The target is a bacterial transcriptional regulator, or one domain of it: MALTSDFKKTIRDRAQNDKSFRQALLIEAVSELLADNLDVAKSLLRDYINATIAFEPLAKKIHKNSKSLQRMFSKSGNPTAESLFSVISVLQEAEGIKLTVSVAH

The starting binder is an antibody Fv: VH: EVQLVESGGGLVQPGGSLRLSCEASEIPLRLQVMNWVRQAPGKGLEWVSIIWFGGKTNYADSVKGRFTISRDNSKNTMYLQMNSLRAEDTAVYYCARLRFVTFKMFWGQGTLVTVSS VL: QSVLTQPPSVSAAPGQKVTISCSGSSSNIGKFVVSWYQQLPGTAPKLLIYDNNKRPSGIPDRFSGSKSGTSATLGITGLQTGDEADYYCGTAGDNLYKTVFGGGTKLTVL

Predicted structure:
């Protein structure tokens, strides 16, 4: 499922101005990854990154080429597990949180 | 299974107060977008309040100024403090967890509040 | 006065198909995804459809959802007497700061 442009704008606007929303957005992105919804997760992470750290500083921090990273998170991109988890790790650190996993039966 | 259990409902006179609780199993409520939704007897669902990760809240106009949603993370419990109750507040009150991107709402079993003299 | 408009009731015979409409606006359905809830008599609402057209585990494929513009539709085929329930659509509003519901539709299987 692709998010509408109005929905994406709402996400970006809130992410820029609301720390608790940014944290919720990161949690939702990881939850969507675990539900095998990569397209949704990429879109959420892309909007988060553009509203916060930006791709160029992020790419430098994880030792990747910035254009390569942007392409991986584009609509047609298919990021590696290494790239996804490196990004999530940096974003967790930037938000001052540590995500953990629990099991629901 | 993740479960939400409401409690604290009962009979109260108009103008009175009541506090509802919602306890969650298997998930930390501090990391959830949580709602209260009510249903008057024989009527439809009416959204009451929302609390976001980090504590931001919003309320339906019909309850604004009278109801307060809150969360105690040490007890993994969400509350709805209801003051200045009116007959039209009579309803089953549900707590509900919201996955906000895909709009999945998961509901508790509800607790009945009756406001009557 | 629900924010989203649903027909108050629909009915059909066992084995047939029914659709339930949900009409909103550009500030809710036109902007956000729609979910549907089944409420059997005396029970809490249960998630039936989310993300416009997806079924959670355990919901049979005779339940379907769609969205077009500012409207959404729930479809139920192969009607069974156990499908008699109230059905609600829901979506976000106010830039995700609120939830809005339809008024509910009572389905009767004759």
């Amino acid at each position: 499922m692709a998010l509408t442009s109005d929905f994406k704008k709402t996400i970006r606007d809130r992410a820029q101005n609301d720390k608790s929303f940014r944290q919720a957005l990161l949690i939702e992105a990881v939850s969507e990854l675990l539900a095998d919804n990569l397209d949704v997760a990429k879109s959420l992470l892309r909007d988060y990154i553009n509203a916060t750290i930006a791709f160029e500083p992020l790419a430098k921090k994880i030792h990747k080429n910035s254009k390569s990273l942007q392409r991986m998170f584009s609509k047609s991109g298919n990021p590696t597990a290494e790239s996804l988890f490196s990004v999530i790790s940096v974003l967790q650190e930037a938000e001052g949180i540590k995500l953990t996993v629990s099991v629901a039966h | 299974e993740v479960q939400l259990v409401e409690s604290g409902g009962g009979l109260v006179q108009p103008g009175g107060s009541l506090r509802l609780s919602c306890e969650a199993s298997e998930i930390p409520l501090r990391l959830q977008v949580m709602n209260w939704v009510r249903q008057a007897p024989g009527k439809g669902l009416e959204w009451v309040s929302i609390i976001w990760f980090g504590g931001k809240t919003n309320y339906a106009d019909s309850v604004k100024g009278r109801f307060t949603i809150s969360r105690d993370n040490s007890k993994n419990t969400m509350y709805l403090q209801m003051n200045s109750l009116r007959a039209e507040d009579t309803a089953v009150y549900y707590c509900a967890r919201l996955r906000f991107v895909t709009f999945k709402m998961f509901w508790g079993q509800g607790t009945l509040v009756t406001v009557s003299s | 006065q629900s924010v989203l408009t649903q027909p108050p009731s629909v009915s059909a015979a066992p084995g047939q198909k029914v659709t339930i409409s949900c009409s909103g606006s550009s500030s809710n359905i036109g902007k956000f995804v729609v979910s549907w809830y089944q409420q059997l008599p005396g029970t809490a609402p249960k998630l039936l459809i989310y993300d416009n057209n997806k079924r959670p585990s355990g919901i049979p494929d005779r339940f379907s959802g769609s969205k077009s513009g500012t409207s959404a539709t729930l479809g139920i085929t192969g009607l069974q007497t156990g499908d008699e329930a109230d059905y609600y659509c829901g979506t976000a509003g106010d830039n995700l700061y609120k939830t809005v519901f339809g008024g509910g539709t009572k389905l009767t299987v004759l």

The site is mostly helical. The target's Phe7, Phe21, Ala24, Ile27 and Leu44 offer a hydrophobic surface, bordered by Arg14, Asp18, Glu28 and Glu32. The heavy-chain CDR-H2 and CDR-H3 loops cover the stretch from Asp18 to Glu32, while CDR-H1 reaches the target's C-terminal tail. The light-chain loops lie along the helix carrying Phe7, Thr10 and Arg14.

All the structures and binding effects here come from computation, and none has been measured in the laboratory. Numbering runs sequentially along each chain. Binder residues are labelled heavy-chain or light-chain, and unlabelled residues are the target's. Each step modifies the baseline, meaning the best design so far.

## Step 1: heavy-chain F100K and light-chain K54E

Heavy-chain Phe100, in CDR-H3, rests against Phe21, Ala24 and Glu28, while light-chain Lys54, in CDR-L2, has no lasting contact with the target. Versus the baseline, F100K with K54E is predicted to bind far worse. The variant has no reliable placement, so its contacts cannot be read. Putting a charged amine into a largely hydrophobic seat is the likelier cause, though the pairing leaves that unproven.

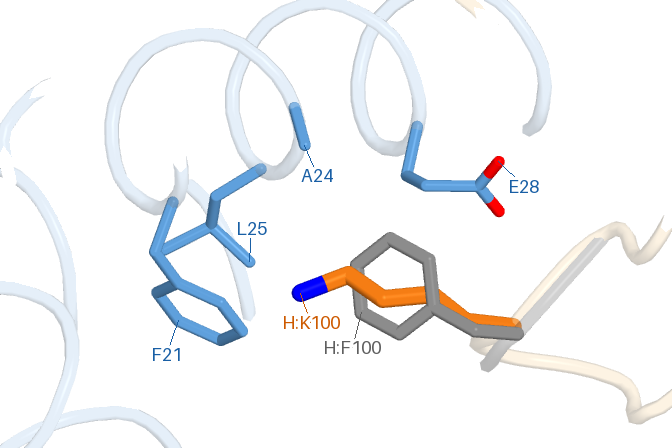
Heavy-chain F100K overlaid on the earlier pose near Phe21, Ala24, Leu25 and Glu28, with the old side chain gray, the new one orange and target residues blue. The close-ups each come from a single predicted structure, whose polar contacts are dashed; the text follows the consensus of the predictions, so the two can differ.

## Step 2: heavy-chain K56R and T102Y

Heavy-chain Lys56, in CDR-H2, forms a salt bridge with Asp18, and heavy-chain Thr102, in CDR-H3, only grazes Glu32. In the K56R and T102Y variant, predicted recognition of the target is poorer than in the baseline. The binding geometry becomes uncertain. Arginine preserves the positive charge, whereas tyrosine adds considerable bulk, but this step cannot separate their effects.

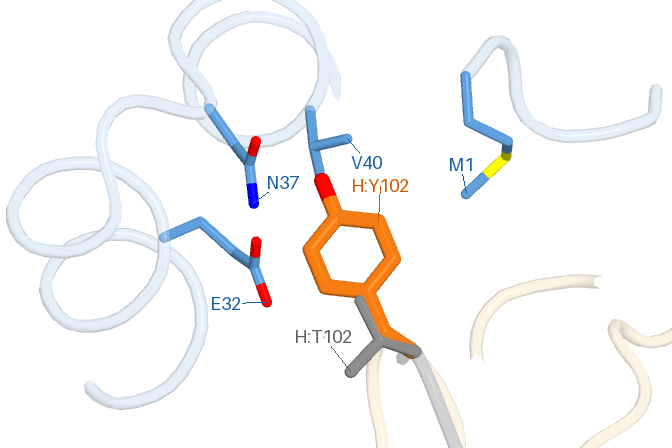
Heavy-chain T102Y overlaid on the earlier pose, with Met1, Glu32, Asn37 and Val40.

## Step 3: light-chain F32L and N95T

Light-chain Phe32, in CDR-L1, lies against Phe7. Light-chain Asn95, in CDR-L3, touches Thr10 and makes a backbone hydrogen bond with Arg14. Together, F32L and N95T likely make the antibody a looser binder than the baseline. No dependable pose emerges. Leucine gives up an aromatic partner for Phe7, and threonine branches close to the loop's backbone, so either could disturb the fit.

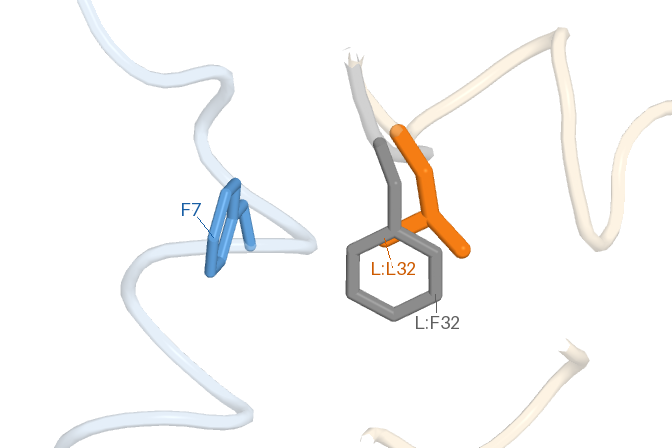
Light-chain F32L overlaid on the earlier pose beside Phe7.

## Step 4: heavy-chain K56Y and F100I

These substitutions replace heavy-chain Lys56, the partner of Asp18, and heavy-chain Phe100, which covers Phe21, Ala24 and Glu28. With K56Y and F100I, predicted binding gets worse. The new contacts are unresolved. Tyrosine cannot form the salt bridge, and isoleucine, although hydrophobic, lacks the reach and flat face of a ring. Either loss could matter.

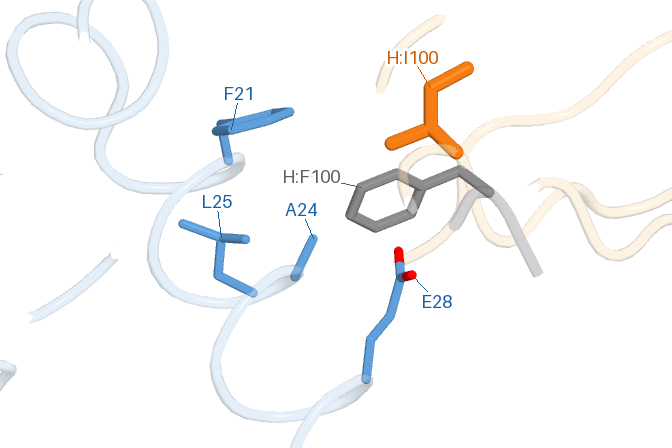
Heavy-chain F100I with Phe21, Ala24, Leu25 and Glu28.

## Step 5: light-chain K54N and N95Q

Light-chain Lys54 sits outside the steady contacts, while light-chain Asn95 meets Thr10 and Arg14. Against the baseline, K54N with N95Q is expected to bind worse. The model offers no trustworthy arrangement of the complex. Glutamine keeps the amide but lengthens the side chain, which may crowd Thr10, although an indirect effect of removing the lysine remains possible.

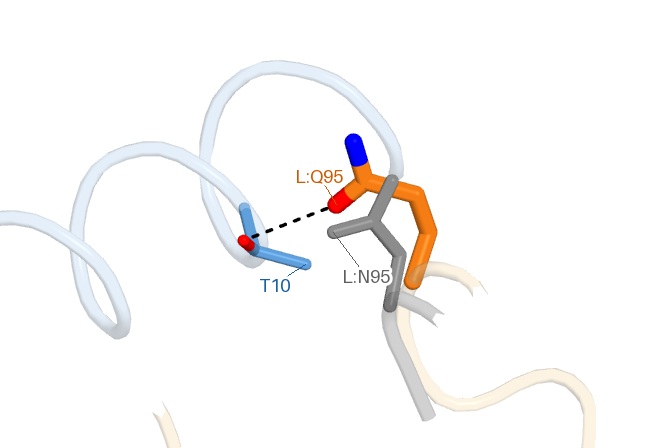
Light-chain N95Q beside Thr10.

## Step 6: heavy-chain T102Y

Here the sole substitution is at heavy-chain Thr102, which brushes Glu32. In the T102Y variant, modelled recognition is poorer than in the baseline, and the pose is again uncertain. The large ring may not fit beside the target, or it may reshape CDR-H3. This substitution could therefore account for step 2 by itself, leaving the effect of heavy-chain K56R unknown.

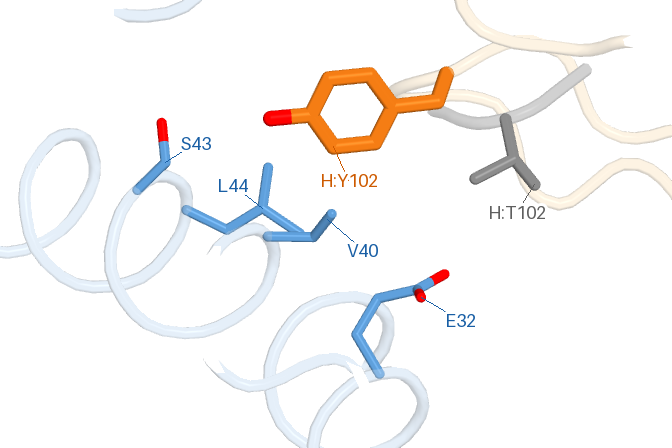
Heavy-chain T102Y with Glu32, Val40, Ser43 and Leu44.

## Step 7: heavy-chain G54F and light-chain V33L

Heavy-chain Gly54, in CDR-H2, makes marginal contact with Ser20, and light-chain Val33, in CDR-L1, has no consistent target partner. G54F with V33L likely makes a far looser binder than the baseline. There is no credible pose to inspect. Glycine allows close approach and unusual backbone angles, both of which phenylalanine could obstruct, but the leucine may contribute too.

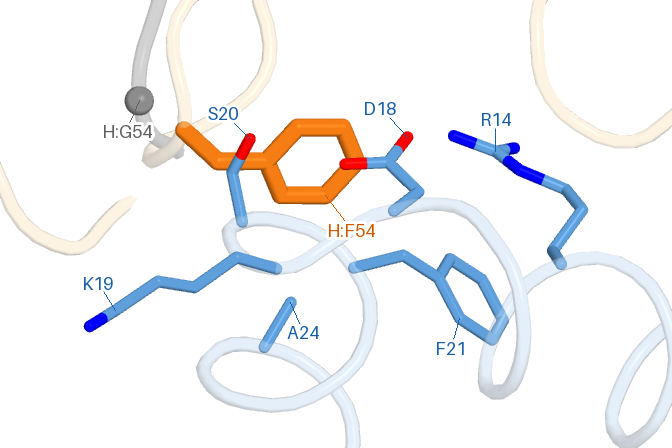
Heavy-chain G54F overlaid on the earlier pose, with Arg14, Asp18, Lys19, Ser20, Phe21 and Ala24.

## Step 8: light-chain N95G and L96F

In CDR-L3, light-chain Asn95 contacts Thr10 and Arg14, and light-chain Leu96 nestles among Phe7, Thr10 and Phe21. With N95G and L96F, predicted binding gets better, and this variant becomes the baseline.

Light-chain Gly95 gives up the Thr10 contact but retains the backbone hydrogen bond to Arg14. Light-chain Phe96 keeps the leucine's partners and also reaches Ile11, while heavy-chain Phe100 now touches Leu25. The larger ring probably fills the hydrophobic patch more completely, perhaps helped by a flexible glycine next door. The credit belongs to the pair.

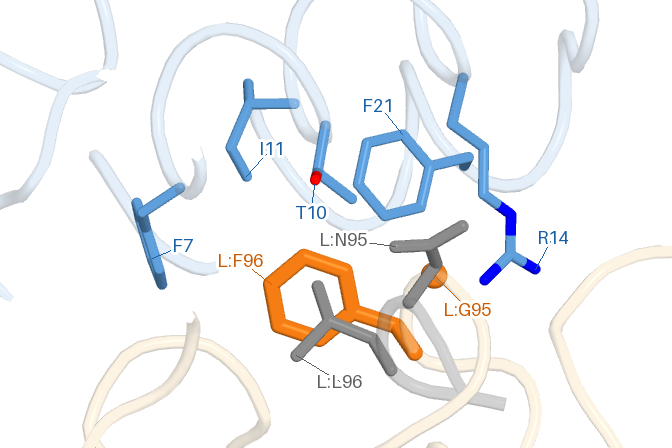
Light-chain L96F and N95G with Phe7, Thr10, Ile11, Arg14 and Phe21.

## Step 9: heavy-chain F53N

Heavy-chain Phe53, in CDR-H2, spans Gln23, Ala24 and Ile27. F53N is predicted to bind about as well as the baseline, so it is not kept. Asparagine still meets Ala24 and Ile27 but loses Gln23. Elsewhere, heavy-chain Val2 touches Ala104, and backbone hydrogen bonds link heavy-chain Lys56 to Ser20 and light-chain Phe96 to Arg14. The ring seems dispensable, with small adjustments possibly offsetting its loss.

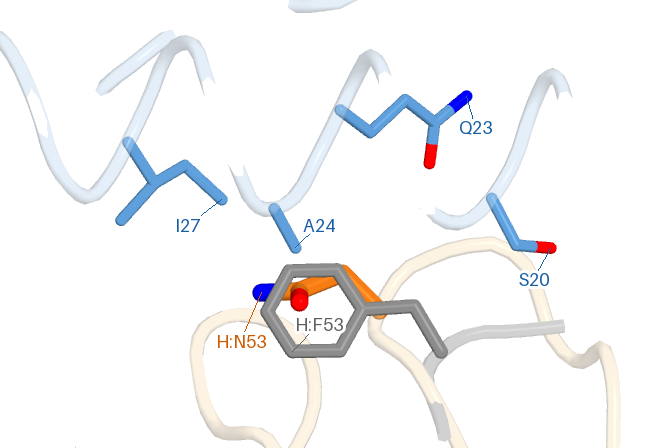
Heavy-chain F53N with Ser20, Gln23, Ala24 and Ile27.

## Step 10: heavy-chain L31Q and light-chain K31I

Heavy-chain Leu31, in CDR-H1, leans on Ile27, and light-chain Lys31, in CDR-L1, lies against Asp6. In the L31Q and K31I variant, computed recognition improves over the baseline, and both substitutions are carried forward.

Heavy-chain Gln31 hydrogen-bonds to the target's Thr100, while light-chain Ile31 maintains the Asp6 contact. Heavy-chain Val101 also reaches Phe7, and light-chain Phe96 gains a backbone hydrogen bond to Arg14. Glutamine plausibly helps by offering a polar partner to the target's C-terminal loop. The lysine had no salt bridge with Asp6, which may be why its charge can be spared. Neither substitution is tested separately.

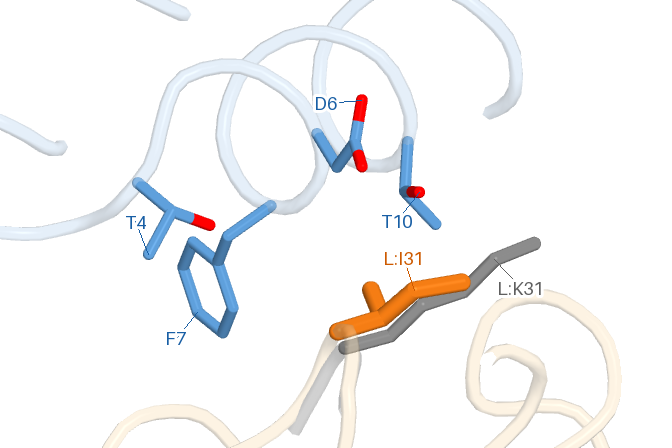
Light-chain K31I with Thr4, Asp6, Phe7 and Thr10.

## Step 11: heavy-chain R99N and F100L

Heavy-chain Arg99 forms salt bridges with Glu28 and Glu32, and neighbouring heavy-chain Phe100 covers Phe21, Ala24, Leu25 and Glu28. R99N with F100L likely makes a much looser binder than the baseline. The antibody no longer has a well-defined position on the target. Asparagine removes the charge that complements the glutamates, and leucine shrinks the hydrophobic contact, so CDR-H3 probably loses both kinds of grip at once.

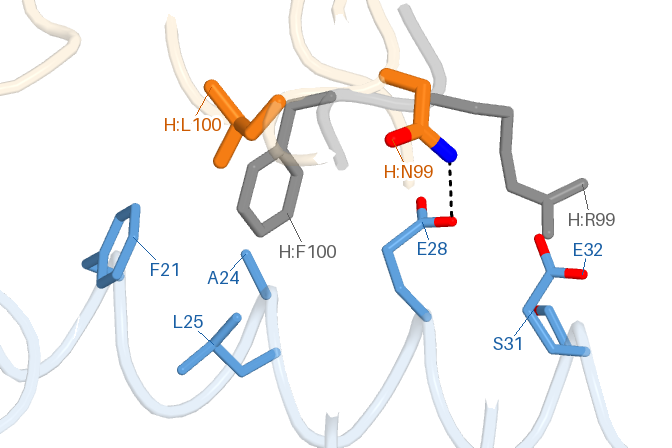
Heavy-chain F100L and R99N with Phe21, Ala24, Leu25, Glu28, Ser31 and Glu32.

## Step 12: heavy-chain F53P

Heavy-chain Phe53 contacts Gln23, Ala24 and Ile27, and makes a backbone hydrogen bond with Ser20. With F53P, predicted binding gets better, giving a new baseline.

Proline keeps Ala24 and Ile27 while releasing Gln23 and Ser20. Heavy-chain Gly55 picks up a backbone hydrogen bond to Ser20, heavy-chain Phe100 gains one to Glu28, and heavy-chain Gln31 settles against Ile27. Since asparagine here was neutral, smaller size alone is an unlikely explanation. Proline may hold CDR-H2 in a shape that suits the helix while supplying a compact nonpolar surface.

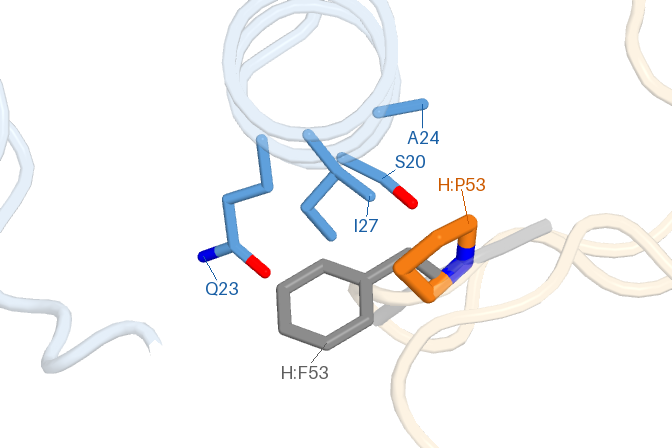
Heavy-chain F53P with Ser20, Gln23, Ala24 and Ile27.

## Step 13: light-chain I31N

Light-chain Ile31 rests against Asp6. Versus the baseline, I31N is predicted to bind worse. Asparagine keeps that contact and adds a hydrogen bond to Thr10, but the backbone hydrogen bonds from heavy-chain Phe100 and Val101 to Glu28 disappear. An exposed hydrogen bond often gains little because it replaces one with water, and isoleucine's nonpolar bulk may seat this edge of the interface better.

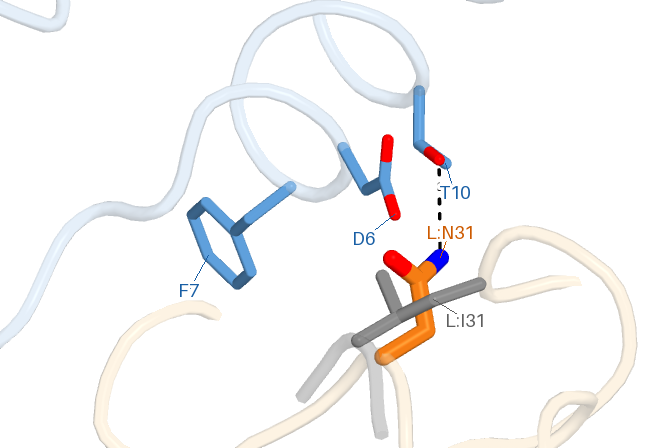
Light-chain I31N with Asp6, Phe7 and Thr10.

## Step 14: heavy-chain G55L and light-chain D51T

Heavy-chain Gly55 has a backbone hydrogen bond with Ser20, and light-chain Asp51, in CDR-L2, touches Met1. In the G55L and D51T variant, predicted recognition roughly equals that of the baseline, which stays in place. Leucine only skims Ser20, while threonine still meets Met1. Both positions appear tolerant, unless their effects cancel. The CDR-H3 backbone bonds to Glu28 vanish here too, so their loss alone is unlikely to explain step 13.

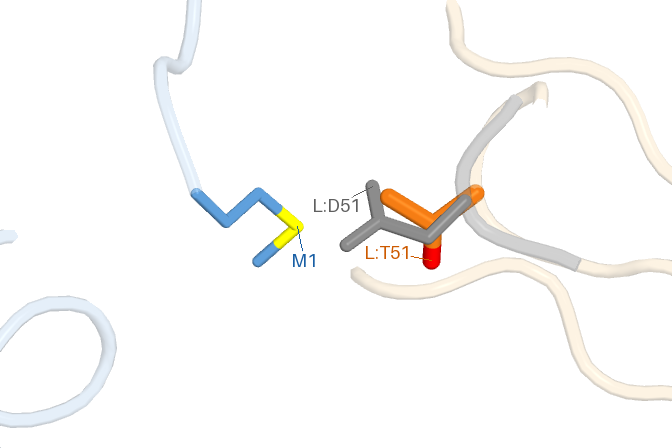
Light-chain D51T beside Met1.

## Step 15: heavy-chain G54Y

Heavy-chain Gly54 now makes a backbone hydrogen bond with Ser20. G54Y likely makes the antibody a looser binder than the baseline. Tyrosine reaches Gln23, but neither it nor heavy-chain Gly55 bonds to Ser20, and the CDR-H3 backbone bonds to Glu28 are lost. Together with step 7, this suggests that an aromatic side chain here disrupts the close fit of the turn.

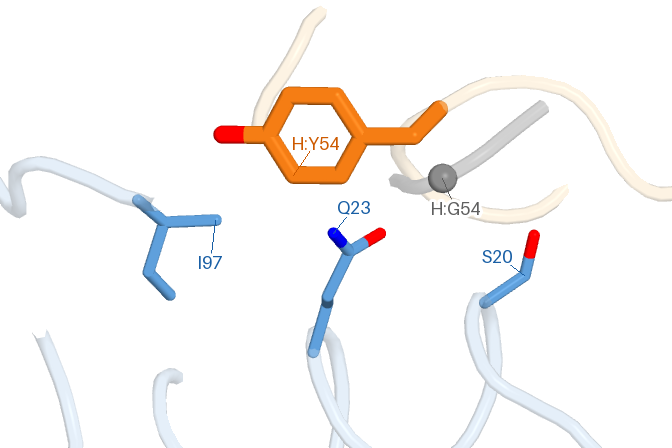
Heavy-chain G54Y with Ser20, Gln23 and Ile97.

## Step 16: heavy-chain G55P and F100N

Heavy-chain Gly55 bonds to Ser20, while heavy-chain Phe100 lies across Phe21, Ala24, Leu25 and Glu28 and has a backbone hydrogen bond to the last of these. With G55P and F100N, modelled binding gets worse.

The new proline hardly contacts Ser20, and asparagine retains only the backbone bond to Glu28. Heavy-chain Pro53 leaves Ala24, and heavy-chain Arg30 and Gln31 lose hydrogen bonds to the target's Thr100. Heavy-chain Trp52 and Pro53 gain contacts with Ser20, and heavy-chain Glu1 with His105, evidently without compensating. Losing the aromatic packing is the likeliest cause, though proline could also distort CDR-H2.

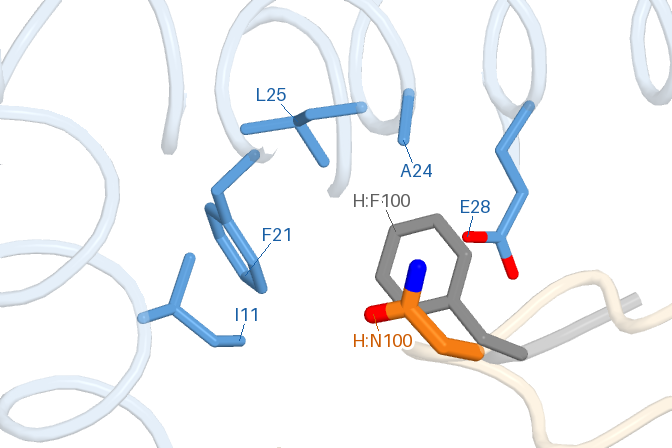
Heavy-chain F100N with Ile11, Phe21, Ala24, Leu25 and Glu28.

## Step 17: heavy-chain G55D

This substitution changes only heavy-chain Gly55, with its backbone hydrogen bond to Ser20. G55D is predicted to bind about as well as the baseline and is not adopted. Aspartate makes just a glancing contact with Ser20, but heavy-chain Pro53 takes up a backbone hydrogen bond there. The loop seems able to shift that interaction between neighbours.

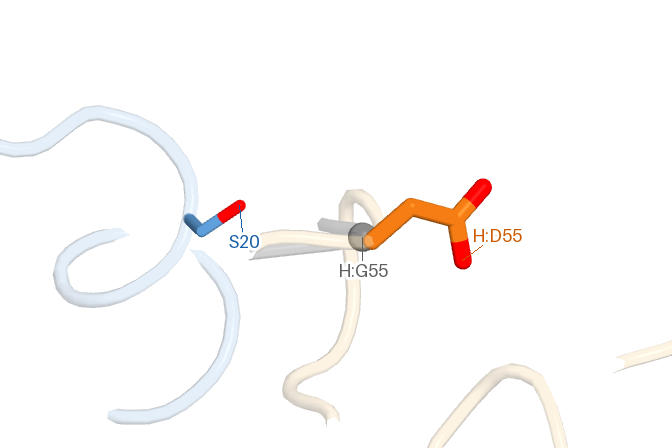
Heavy-chain G55D beside Ser20.

## What this target wants

The best design overall comes from step 12 and carries heavy-chain L31Q and F53P with light-chain K31I, N95G and L96F. It is predicted to bind far better than the starting antibody, with a confidently modelled interface.

Its sequence is: VH: EVQLVESGGGLVQPGGSLRLSCEASEIPLRQQVMNWVRQAPGKGLEWVSIIWPGGKTNYADSVKGRFTISRDNSKNTMYLQMNSLRAEDTAVYYCARLRFVTFKMFWGQGTLVTVSS VL: QSVLTQPPSVSAAPGQKVTISCSGSSSNIGIFVVSWYQQLPGTAPKLLIYDNNKRPSGIPDRFSGSKSGTSATLGITGLQTGDEADYYCGTAGDGFYKTVFGGGTKLTVL

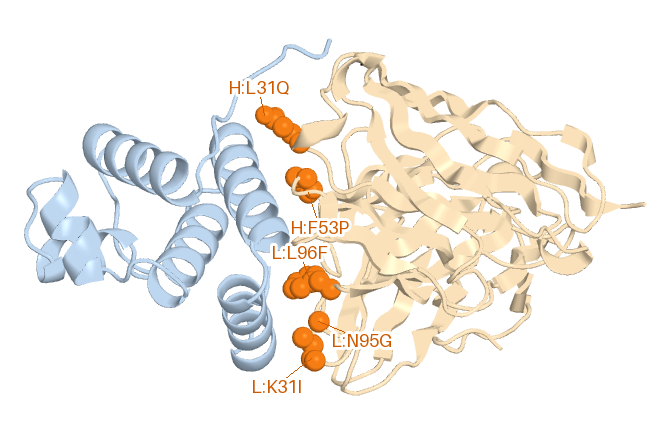
The final complex, with the target pale blue, the binder pale orange and side chains that differ from the start shown as orange spheres.

The predictions favor an aromatic core against the target's helices. Light-chain Phe96 covers Phe7, Thr10, Ile11 and Phe21, heavy-chain Phe100 covers Phe21, Ala24 and Leu25, and light-chain Phe32 adjoins Phe7. Every variant replacing heavy-chain Phe100 fares worse, though each also carries another substitution. Heavy-chain Trp52 and Val101 and light-chain Tyr97 complete this surface but are never varied.

Around that core, the models favor a positive heavy-chain Arg99 facing Glu28 and Glu32, a polar heavy-chain Gln31 reaching the target's Thr100, and a nonpolar light-chain Ile31 beside Asp6. They also prefer compact loop residues, namely heavy-chain Pro53 against Ala24 and Ile27, heavy-chain Gly54 near Ser20, and light-chain Gly95 near Arg14. Heavy-chain position 55 appears more forgiving, accepting aspartate and probably leucine.

The predictions argue against aromatic bulk at heavy-chain position 54, tyrosine at heavy-chain position 102, asparagine at light-chain position 31, and giving up the ring and the charge in CDR-H3.